# Design review: a minibinder against a gamma-glutamylcyclotransferase family protein

The target was a gamma-glutamylcyclotransferase family protein from Pseudodesulfovibrio.

Target sequence: MRKTSIRRGQRGVDVPQTRRSGGGGRQGGRHLVFVYGTLKRGFSNHFFLGRACFVGCGQTVERFALYVDEYPGVYPGEPVSRVQGEVYAVNEAMLARLDALEDHPTLYRREEVEVALDDGLVVKAWIYFYPHRGGRLVEGGEFRP

Starting binder: MNAREVREQFESVARVFRRAERGEGDPESRRRAREIYREAQEIYEQFERELERDGSVSEDVAWEVAIRLTKLERELARVIREARRRQQ

The predicted pose of the binder on its target:
């Protein structure tokens, strides 16, 4: 695990890029968050991601169950489909805001999962699981408008 | 996070509430929905008063208000969902 050491060289040798929390997380780096519901681009809560850097589209490596009642929730205990979504890089402050938005850990529980990005890269990213089934099962794993 | 986005979130809560009013929910569920909406109104009205008084609001305040409104919207949606289950 690494949090890229941008401190390796402000003066000569530089770290090529900031570290990702999933691949080498440390305080002061960035976290990758996989969003599958209303935080996705074009959905009602996307504005909460504000200045977060879009990393890419992808799907979970492991299969889960996406249920949709009034809101979408990924239930981790039922392997139905790879969940389709988007990965964003957020700093510690934004992660705390997302935790507050999702009422973690009381309502949604944040855990790390592997996400296969459309470009072929596999990354670790936080996902907000919902611990209950409820509503319509989306067998394809993609929350749509 | 800015004032327009907070207003849009309040308007979203209002739309969910109007759906609850048009539904066939039991009296208790309708009363609960009105309580939730009243709380959202109070939060948003306070936000507007602060914006008018100060000419601006900090990003942190806008974030906090938007999160609170979003949580109330979720609670409102849950009340509607549970009312439907009780009628089956």
């Amino acid at each position: 695990m690494r949090k890229t050491s941008i401190r390796r060289g402000q003066r000569g040798v530089d770290v090529p890029q900031t570290r990702r929390s999933g691949g080498g997380g440390r305080q002061g780096g960035r976290h990758l968050v996989f969003v599958y519901g209303t935080l996705k681009r074009g959905f009602s809560n996307h504005f909460f991601l504000g200045r977060a850097c879009f990393v890419g589209c992808g799907q979970t490596v492991e299969r889960f169950a996406l249920y949709v009642d009034e809101y979408p929730g990924v239930y981790p205990g039922e392997p139905v489909s790879r969940v389709q979504g988007e990965v964003y890089a957020v700093n510690e402050a934004m992660l705390a805001r997302l935790d507050a938005l999702e009422d973690h850990p009381t309502l949604y529980r944040r855990e790390e999962v592997e996400v296969a990005l459309d470009d072929g890269l596999v990354v670790k990213a936080w996902i907000y699981f919902y611990p209950h089934r409820g509503g319509r099962l989306v067998e394809g794993g993609e929350f749509r408008p | 996070m800015n004032a327009r986005e907070v207003r849009e979130q309040f308007e979203s809560v209002a739309r969910v509430f109007r759906r609850a009013e048009r539904g066939e929910g039991d009296p208790e569920s309708r009363r609960r929905a009105r309580e939730i909406y009243r709380e959202a109104q109070e939060i948003y009205e306070q936000f507007e008063r602060e914006l008018e008084r100060d000419g601006s609001v900090s990003e942190d305040v806008a974030w906090e208000v938007a999160i609170r409104l979003t949580k109330l919207e979720r609670e409102l949606a849950r009340v509607i969902r549970e009312a439907r289950r009780r009628q089956q």

Binding was never measured; every structure and outcome here came from computational prediction.

## The target's Phe47 and Phe48 patch and outlying salt bridges

The first variant changed the binder's Met1 to Lys, Glu59 to Asp, Ala66 to Leu and Arg81 to Tyr. Met1 had rested on target Phe47 and Phe48, and Ala66 on Phe48, while Glu59 and Arg81 formed salt bridges with target Arg51 and Asp69. Predicted affinity was lower, so the starting binder remained the working design. Leu66 reached both phenylalanines, but Lys1 disengaged and both bridges disappeared, possibly outweighing the added packing.

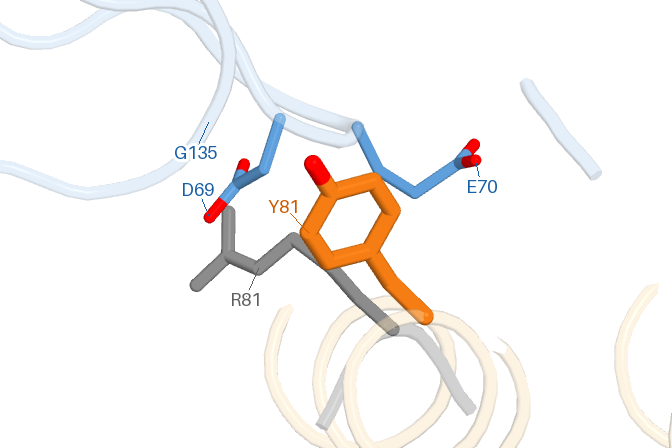
Arg81 to Tyr near target Asp69, Glu70 and Gly135, with the old binder overlaid on the new pose (old side chain gray, new orange, target blue). In every panel, a dashed line is a polar contact in that particular model; only those that persist from model to model count as bonds in the text.

Next came Glu5 to Gln, Arg19 to Gln, Ala66 to Glu and Ala77 to Trp. The original residues had contacted, respectively, target Phe47, Glu70, Phe48, and both Glu70 and Tyr71. The predicted loss was large, and the binder could not be placed reliably. A charge against Phe48 or the bulk of tryptophan may have been responsible.

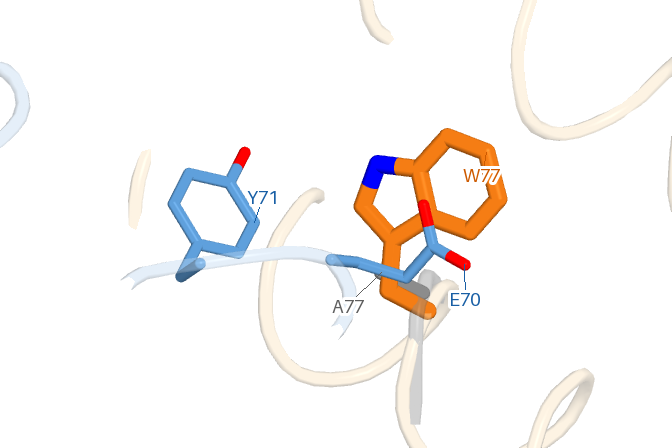
Ala77 to Trp beside target Glu70 and Tyr71.

Glu5 to Pro and Glu59 to Gln altered the partners of target Phe47 and Arg51. The modelled interface deteriorated. Pro5 still met Phe47, but the Arg51 bridge and binder Met1's contacts vanished. Neutral glutamine cannot form a salt bridge, and proline may have distorted the first helix.

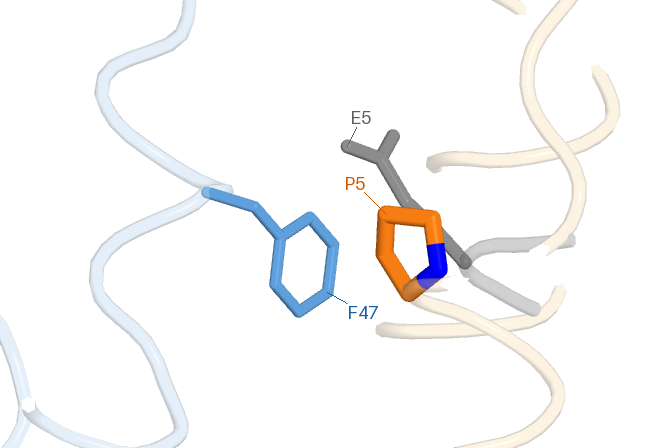
Glu5 to Pro beside target Phe47.

Met1 to Trp and Arg85 to His replaced a contact with both target phenylalanines and a salt bridge to target Asp69. The pair was predicted to diminish binding sharply. No dependable pose emerged to show whether added bulk or lost charge mattered more.

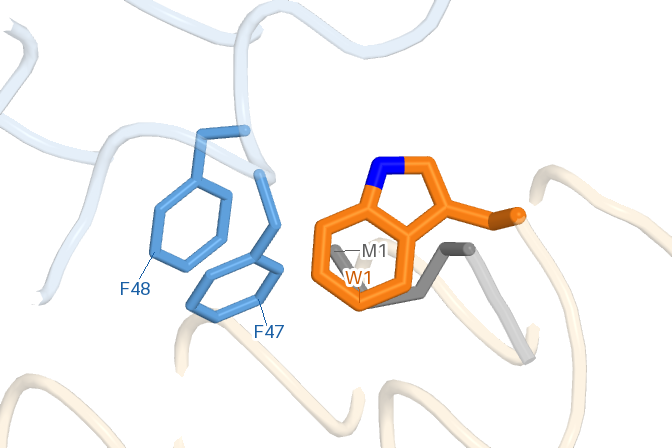
Met1 to Trp with target Phe47 and Phe48.

Another variant combined Glu5 to Phe, Gln9 to Ser, Thr70 to Val and Ala77 to Val. On the target, Glu5 had touched Phe47, Gln9 grazed Asn45 and Phe47, Thr70 met Phe48 and Leu101, and Ala77 met Glu70 and Tyr71. The result was a predicted loss. Val77 no longer reached Tyr71 and binder Met1 left the phenylalanines, but the contacts singled out no culprit.

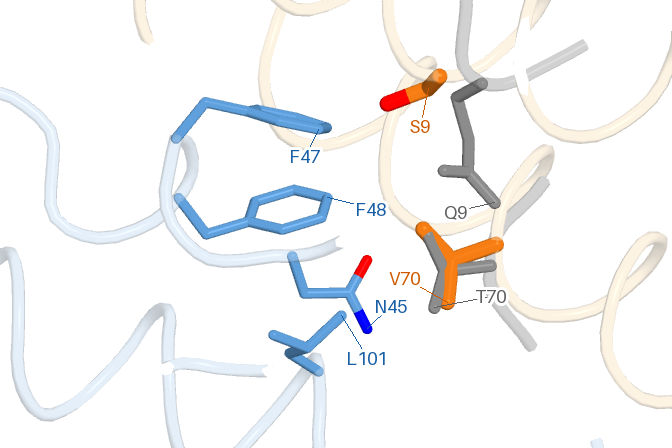
Thr70 to Val and Gln9 to Ser among target Asn45, Phe47, Phe48 and Leu101.

## The target surface from Phe48 to Leu101

Arg19 to Met, Asp60 to Glu and Lys71 to Phe changed the salt-bridge partners of target Glu70, Arg97 and Asp103. Lys71 had also touched target Leu101 and hydrogen-bonded to the Ala100 backbone. Predicted affinity was far lower, with the binder's position uncertain. Phenylalanine can make neither of lysine's polar interactions, which plausibly contributed.

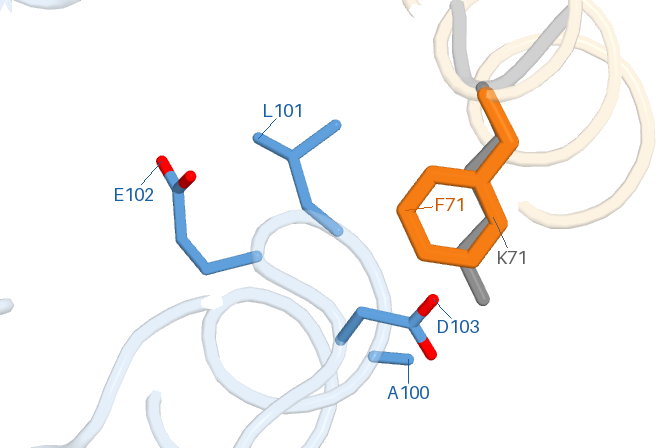
Lys71 to Phe, overlaid on the earlier pose, near target Ala100, Leu101, Glu102 and Asp103.

Glu5 to Leu, Gln9 to Ala, Glu59 to Lys and Ala66 to Leu revisited the neighbors of target Phe47 and Phe48 and the bridge to Arg51. This combination was expected to reduce affinity. Both leucines met Phe47, but binder Met1 lost its contacts, and Lys59 only brushed target Arg97. Reversing the charge opposite Arg51 was a likely cost.

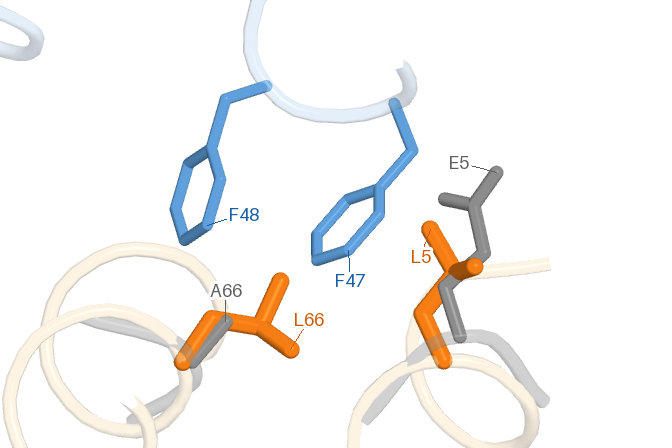
Ala66 to Leu and Glu5 to Leu against target Phe47 and Phe48.

Trp63 to Leu came with Lys71 to Glu and Ala77 to Leu. Trp63 had covered target Phe48, Met94 and Arg97, Lys71 had paired with Asp103, and Ala77 had faced Glu70 and Tyr71. The modelled interface deteriorated severely, leaving no trustworthy arrangement. Loss of the aromatic surface and repulsion from Asp103 were both plausible causes.

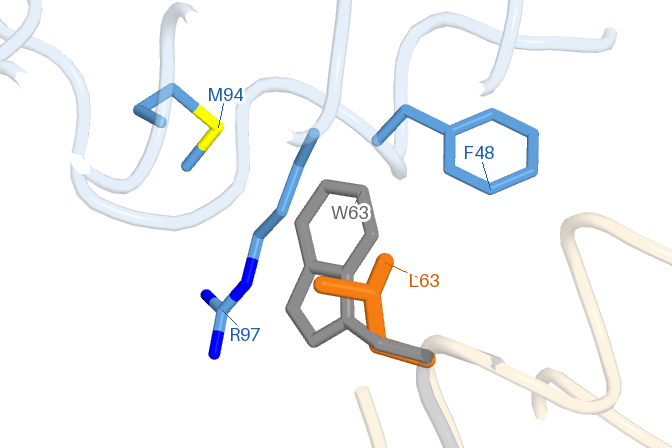
Trp63 to Leu, overlaid on the earlier pose, with target Phe48, Met94 and Arg97.

Met1 to Thr, Lys71 to Ala, Arg74 to His and Arg81 to Thr followed. Arg74 had lain against target Tyr71, bonded to the Leu101 backbone and paired with Glu102; the others had engaged the target's phenylalanines, Asp103 and Asp69. A large predicted loss resulted. The pose was unresolved, perhaps because the binder had shed positive charges facing an acidic surface.

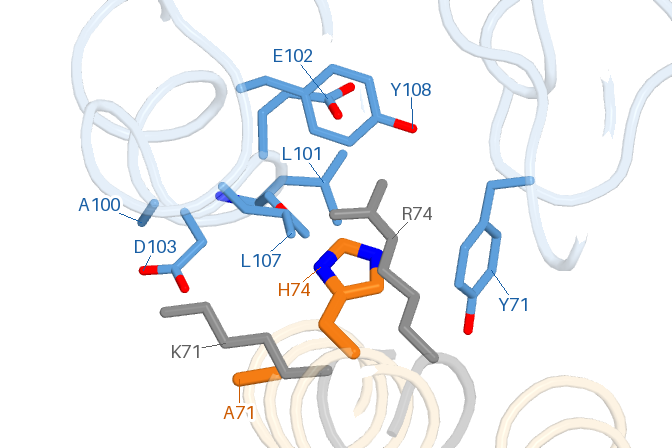
Arg74 to His and Lys71 to Ala near target Tyr71, Ala100, Leu101, Glu102 and Asp103.

Trp63 to Tyr exchanged the ring over target Phe48, Met94 and Arg97, while Glu73 to Ala replaced a hydrogen-bond partner of target Tyr71. Predicted affinity was essentially unchanged, and neither mutation was kept. Tyr63 preserved the packing and bonded to the Phe48 backbone, possibly offsetting the lost Tyr71 bond.

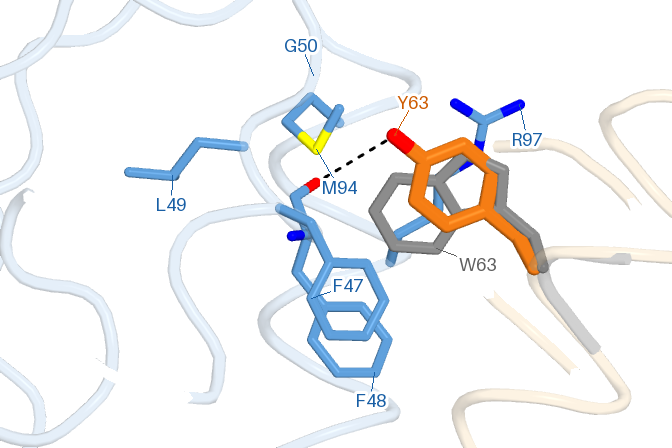
Trp63 to Tyr among target Phe47, Phe48, Met94 and Arg97.

Trp63 to Tyr was then combined with Thr70 to Val, beside target Phe48 and Leu101, and Gln87 to Ala, which replaced a residue with no stable partner. The modelled interface improved, and this became the working design. Tyr63 again bonded to the Phe48 backbone, and Val70 rested on Leu101. Valine may have suited this nonpolar site, though no mutation was isolated.

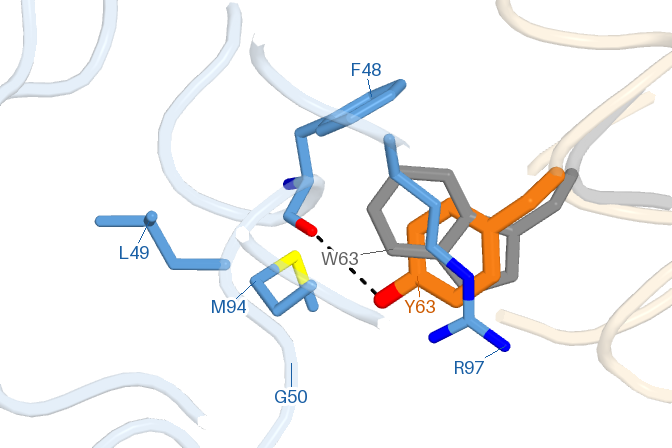
Trp63 to Tyr with target Phe48, Leu49, Gly50, Met94 and Arg97.

## The binder's amino terminus and third helix

Met1 to Asn altered a contact with target Phe47 and Phe48, and Ser29 to Ala a position off the interface. Together they were predicted to boost binding, and both were carried forward. Asn1 made no lasting contact, and the pose shifted. Binder Tyr63 traded its backbone bond and target Met94 for Phe47, Glu73 bonded to target Tyr71, and Arg74 reached target Leu107. The gain may have come from this repositioning.

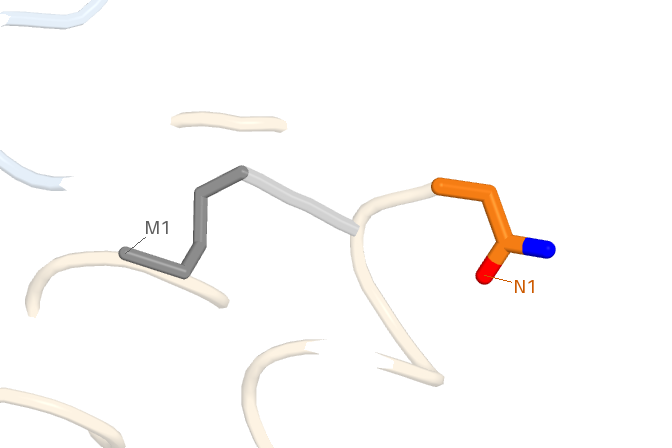
Met1 to Asn, with the old binder overlaid on the new pose and no target residue close enough to draw.

Ile67 to Leu and Val70 to Lys, both over target Phe48 and Leu101, were joined by Arg74 to Ile and Arg81 to Val. Arg74 had bridged to target Glu102, and Arg81 to Asp69 and Glu70. Predicted affinity was much lower. Lys70 bonded to target Asn45, but Leu67 lost target Ala100, and the arginines' polar contacts were gone. Those losses, plus a charge on the nonpolar patch, probably dominated.

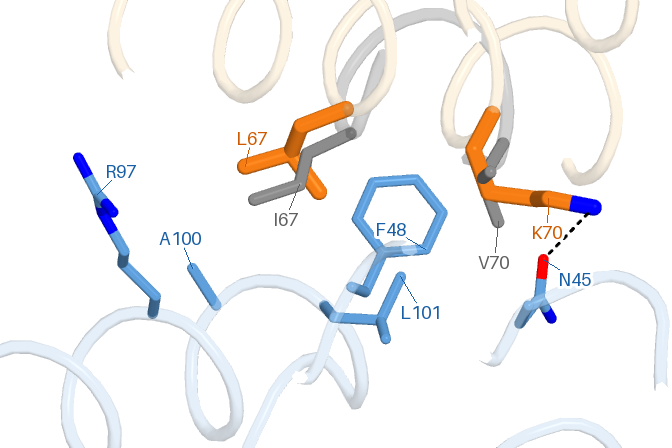
Ile67 to Leu and Val70 to Lys near target Asn45, Phe48, Ala100 and Leu101.

Ala77 to Val and Arg81 to Lys changed a contact with target Glu70 and the bridges to Asp69 and Glu70. They brought a predicted gain and entered the working design. Val77 stayed against Glu70, while Lys81 kept only the Asp69 bridge, so the contacts did not explain the benefit.

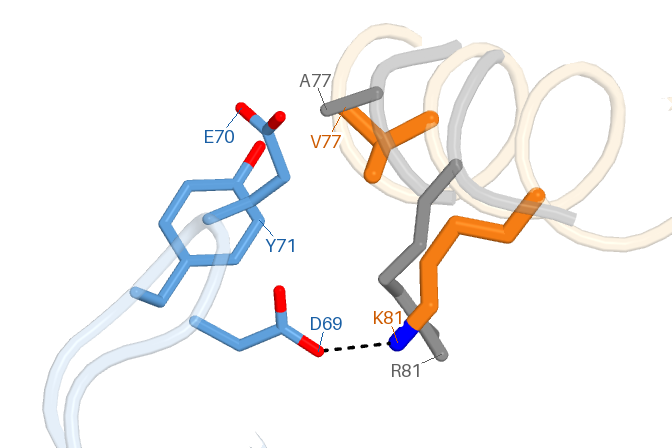
Arg81 to Lys and Ala77 to Val beside target Asp69, Glu70 and Tyr71.

## Around target Phe47 and Tyr71

Glu5 to Phe, against target Phe47, was paired with Val6 to Ala, at a position without steady contact. The modelled interface deteriorated markedly. Phe5 still touched Phe47, leaving the cause unclear; Val6 may have supported the binder's own fold.

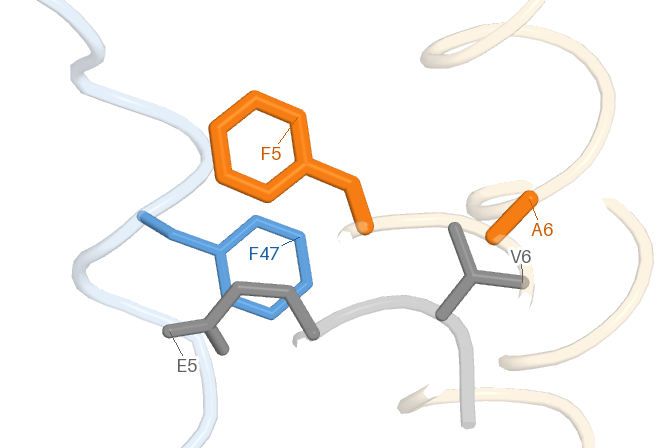
Glu5 to Phe and Val6 to Ala near target Phe47.

The next variant carried Glu5 to Val, Arg19 to Met, Glu73 to Lys and Val77 to Ile. In the working design, Glu5 met target Phe47, Arg19 was unengaged, Glu73 skimmed target Tyr71 and Val77 touched Glu70. The set was expected to reduce affinity greatly. Contacts changed little beyond Ile77 reaching Tyr71, and offered no clear explanation.

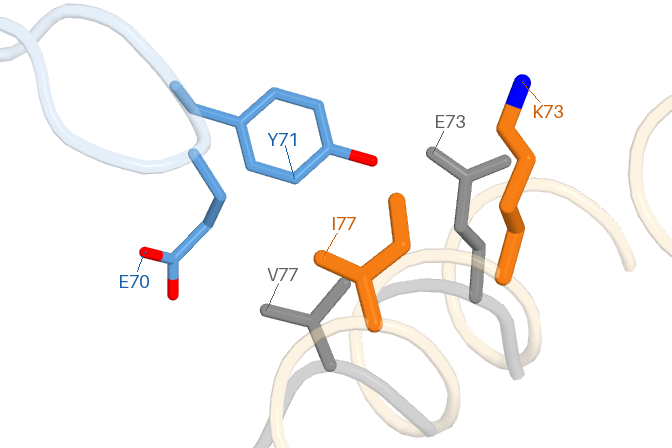
Val77 to Ile and Glu73 to Lys beside target Glu70 and Tyr71.

Asn2 to Ala, Glu5 to Phe, Tyr37 to Leu and Ala66 to Gly came together. Asn2 had grazed target Phe47, Glu5 had rested on it, Ala66 had met Phe48, and Tyr37 had no target partner. Predicted affinity was higher, and all four were retained. Phe5 now spanned both phenylalanines, binder Ala62 reached Phe47, and Gln9 bonded to the backbone of target Ser44. Glycine may have made room for Phe5, which had previously appeared only in losing combinations.

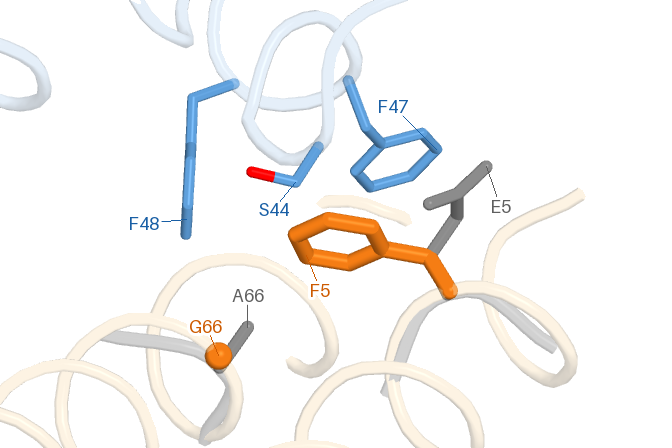
Glu5 to Phe and Ala66 to Gly with target Ser44, Phe47 and Phe48.

Phe5 to His and Gln9 to Ala altered those new phenylalanine and Ser44 contacts, alongside Gln46 to Ala and Arg78 to Ala at unengaged positions. Predicted binding held level, and the working design stood. His5 kept only target Phe47, which binder Ala2 now also met. The Ser44 bond disappeared, suggesting it was dispensable.

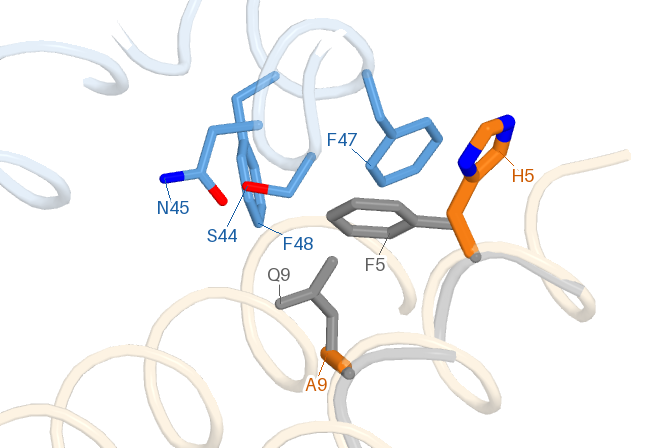
Phe5 to His and Gln9 to Ala near target Ser44, Asn45, Phe47 and Phe48.

Tyr63 to Phe, Val70 to Ala and Arg74 to Lys trimmed residues lying against target Phe47, Phe48, Arg97 and Leu101, with Arg74 also bridging to Glu102. The predicted loss was large. Phe63 and Ala70 both lost Phe48, Lys74 lost target Glu102 and Leu107, and binder Lys71 released the Ala100 backbone. Thinner packing and lysine's shorter reach were likely causes.

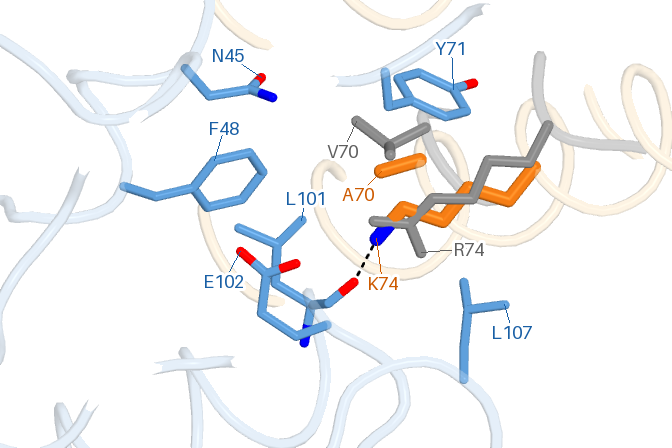
Arg74 to Lys and Val70 to Ala among target Phe48, Tyr71, Leu101, Glu102 and Leu107.

## The whole interface

The best design overall was the working design that introduced Gly66, with predicted affinity far higher than at the start.

Final binder: NAARFVREQFESVARVFRRAERGEGDPEARRRAREILREAQEIYEQFERELERDGSVSEDVAYEVGIRLVKLERELVRVIKEARRRAQ

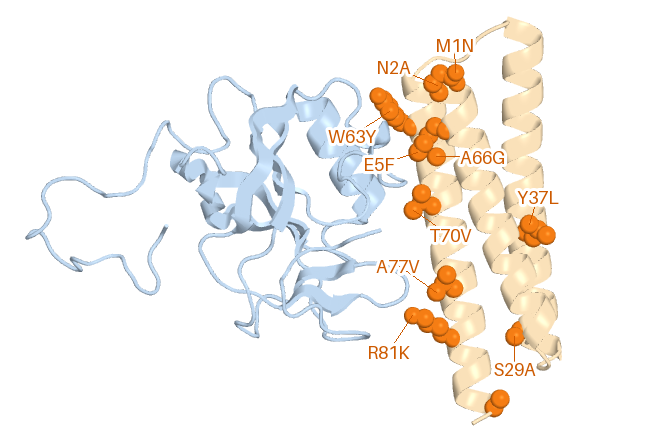
The final complex, with the target pale blue, the binder pale orange and side chains that differ from the start as orange spheres.

The predictions favored a nonpolar center over target Phe47, Phe48 and Leu101: tyrosine or tryptophan at binder position 63, with branched Ile67 and Val70. Phe5 extended this surface, but featured in a gain only alongside Gly66 and its companion mutations.

Around that center, they favored complementary polar side chains: binder Lys71 at the target's Ala100 backbone, Arg74 at Leu101 and Glu102, Glu59 opposite Arg51, and a positive residue at 81 opposite Asp69. Position 77 suited compact alanine or valine.

The changes to avoid, according to the predictions, were replacing Glu59, Lys71 or Arg74, neutralizing position 81, placing lysine or alanine at 70, and going beyond alanine at 66 or valine at 77. Each appeared only in combination with other mutations, so its individual cost remained an inference.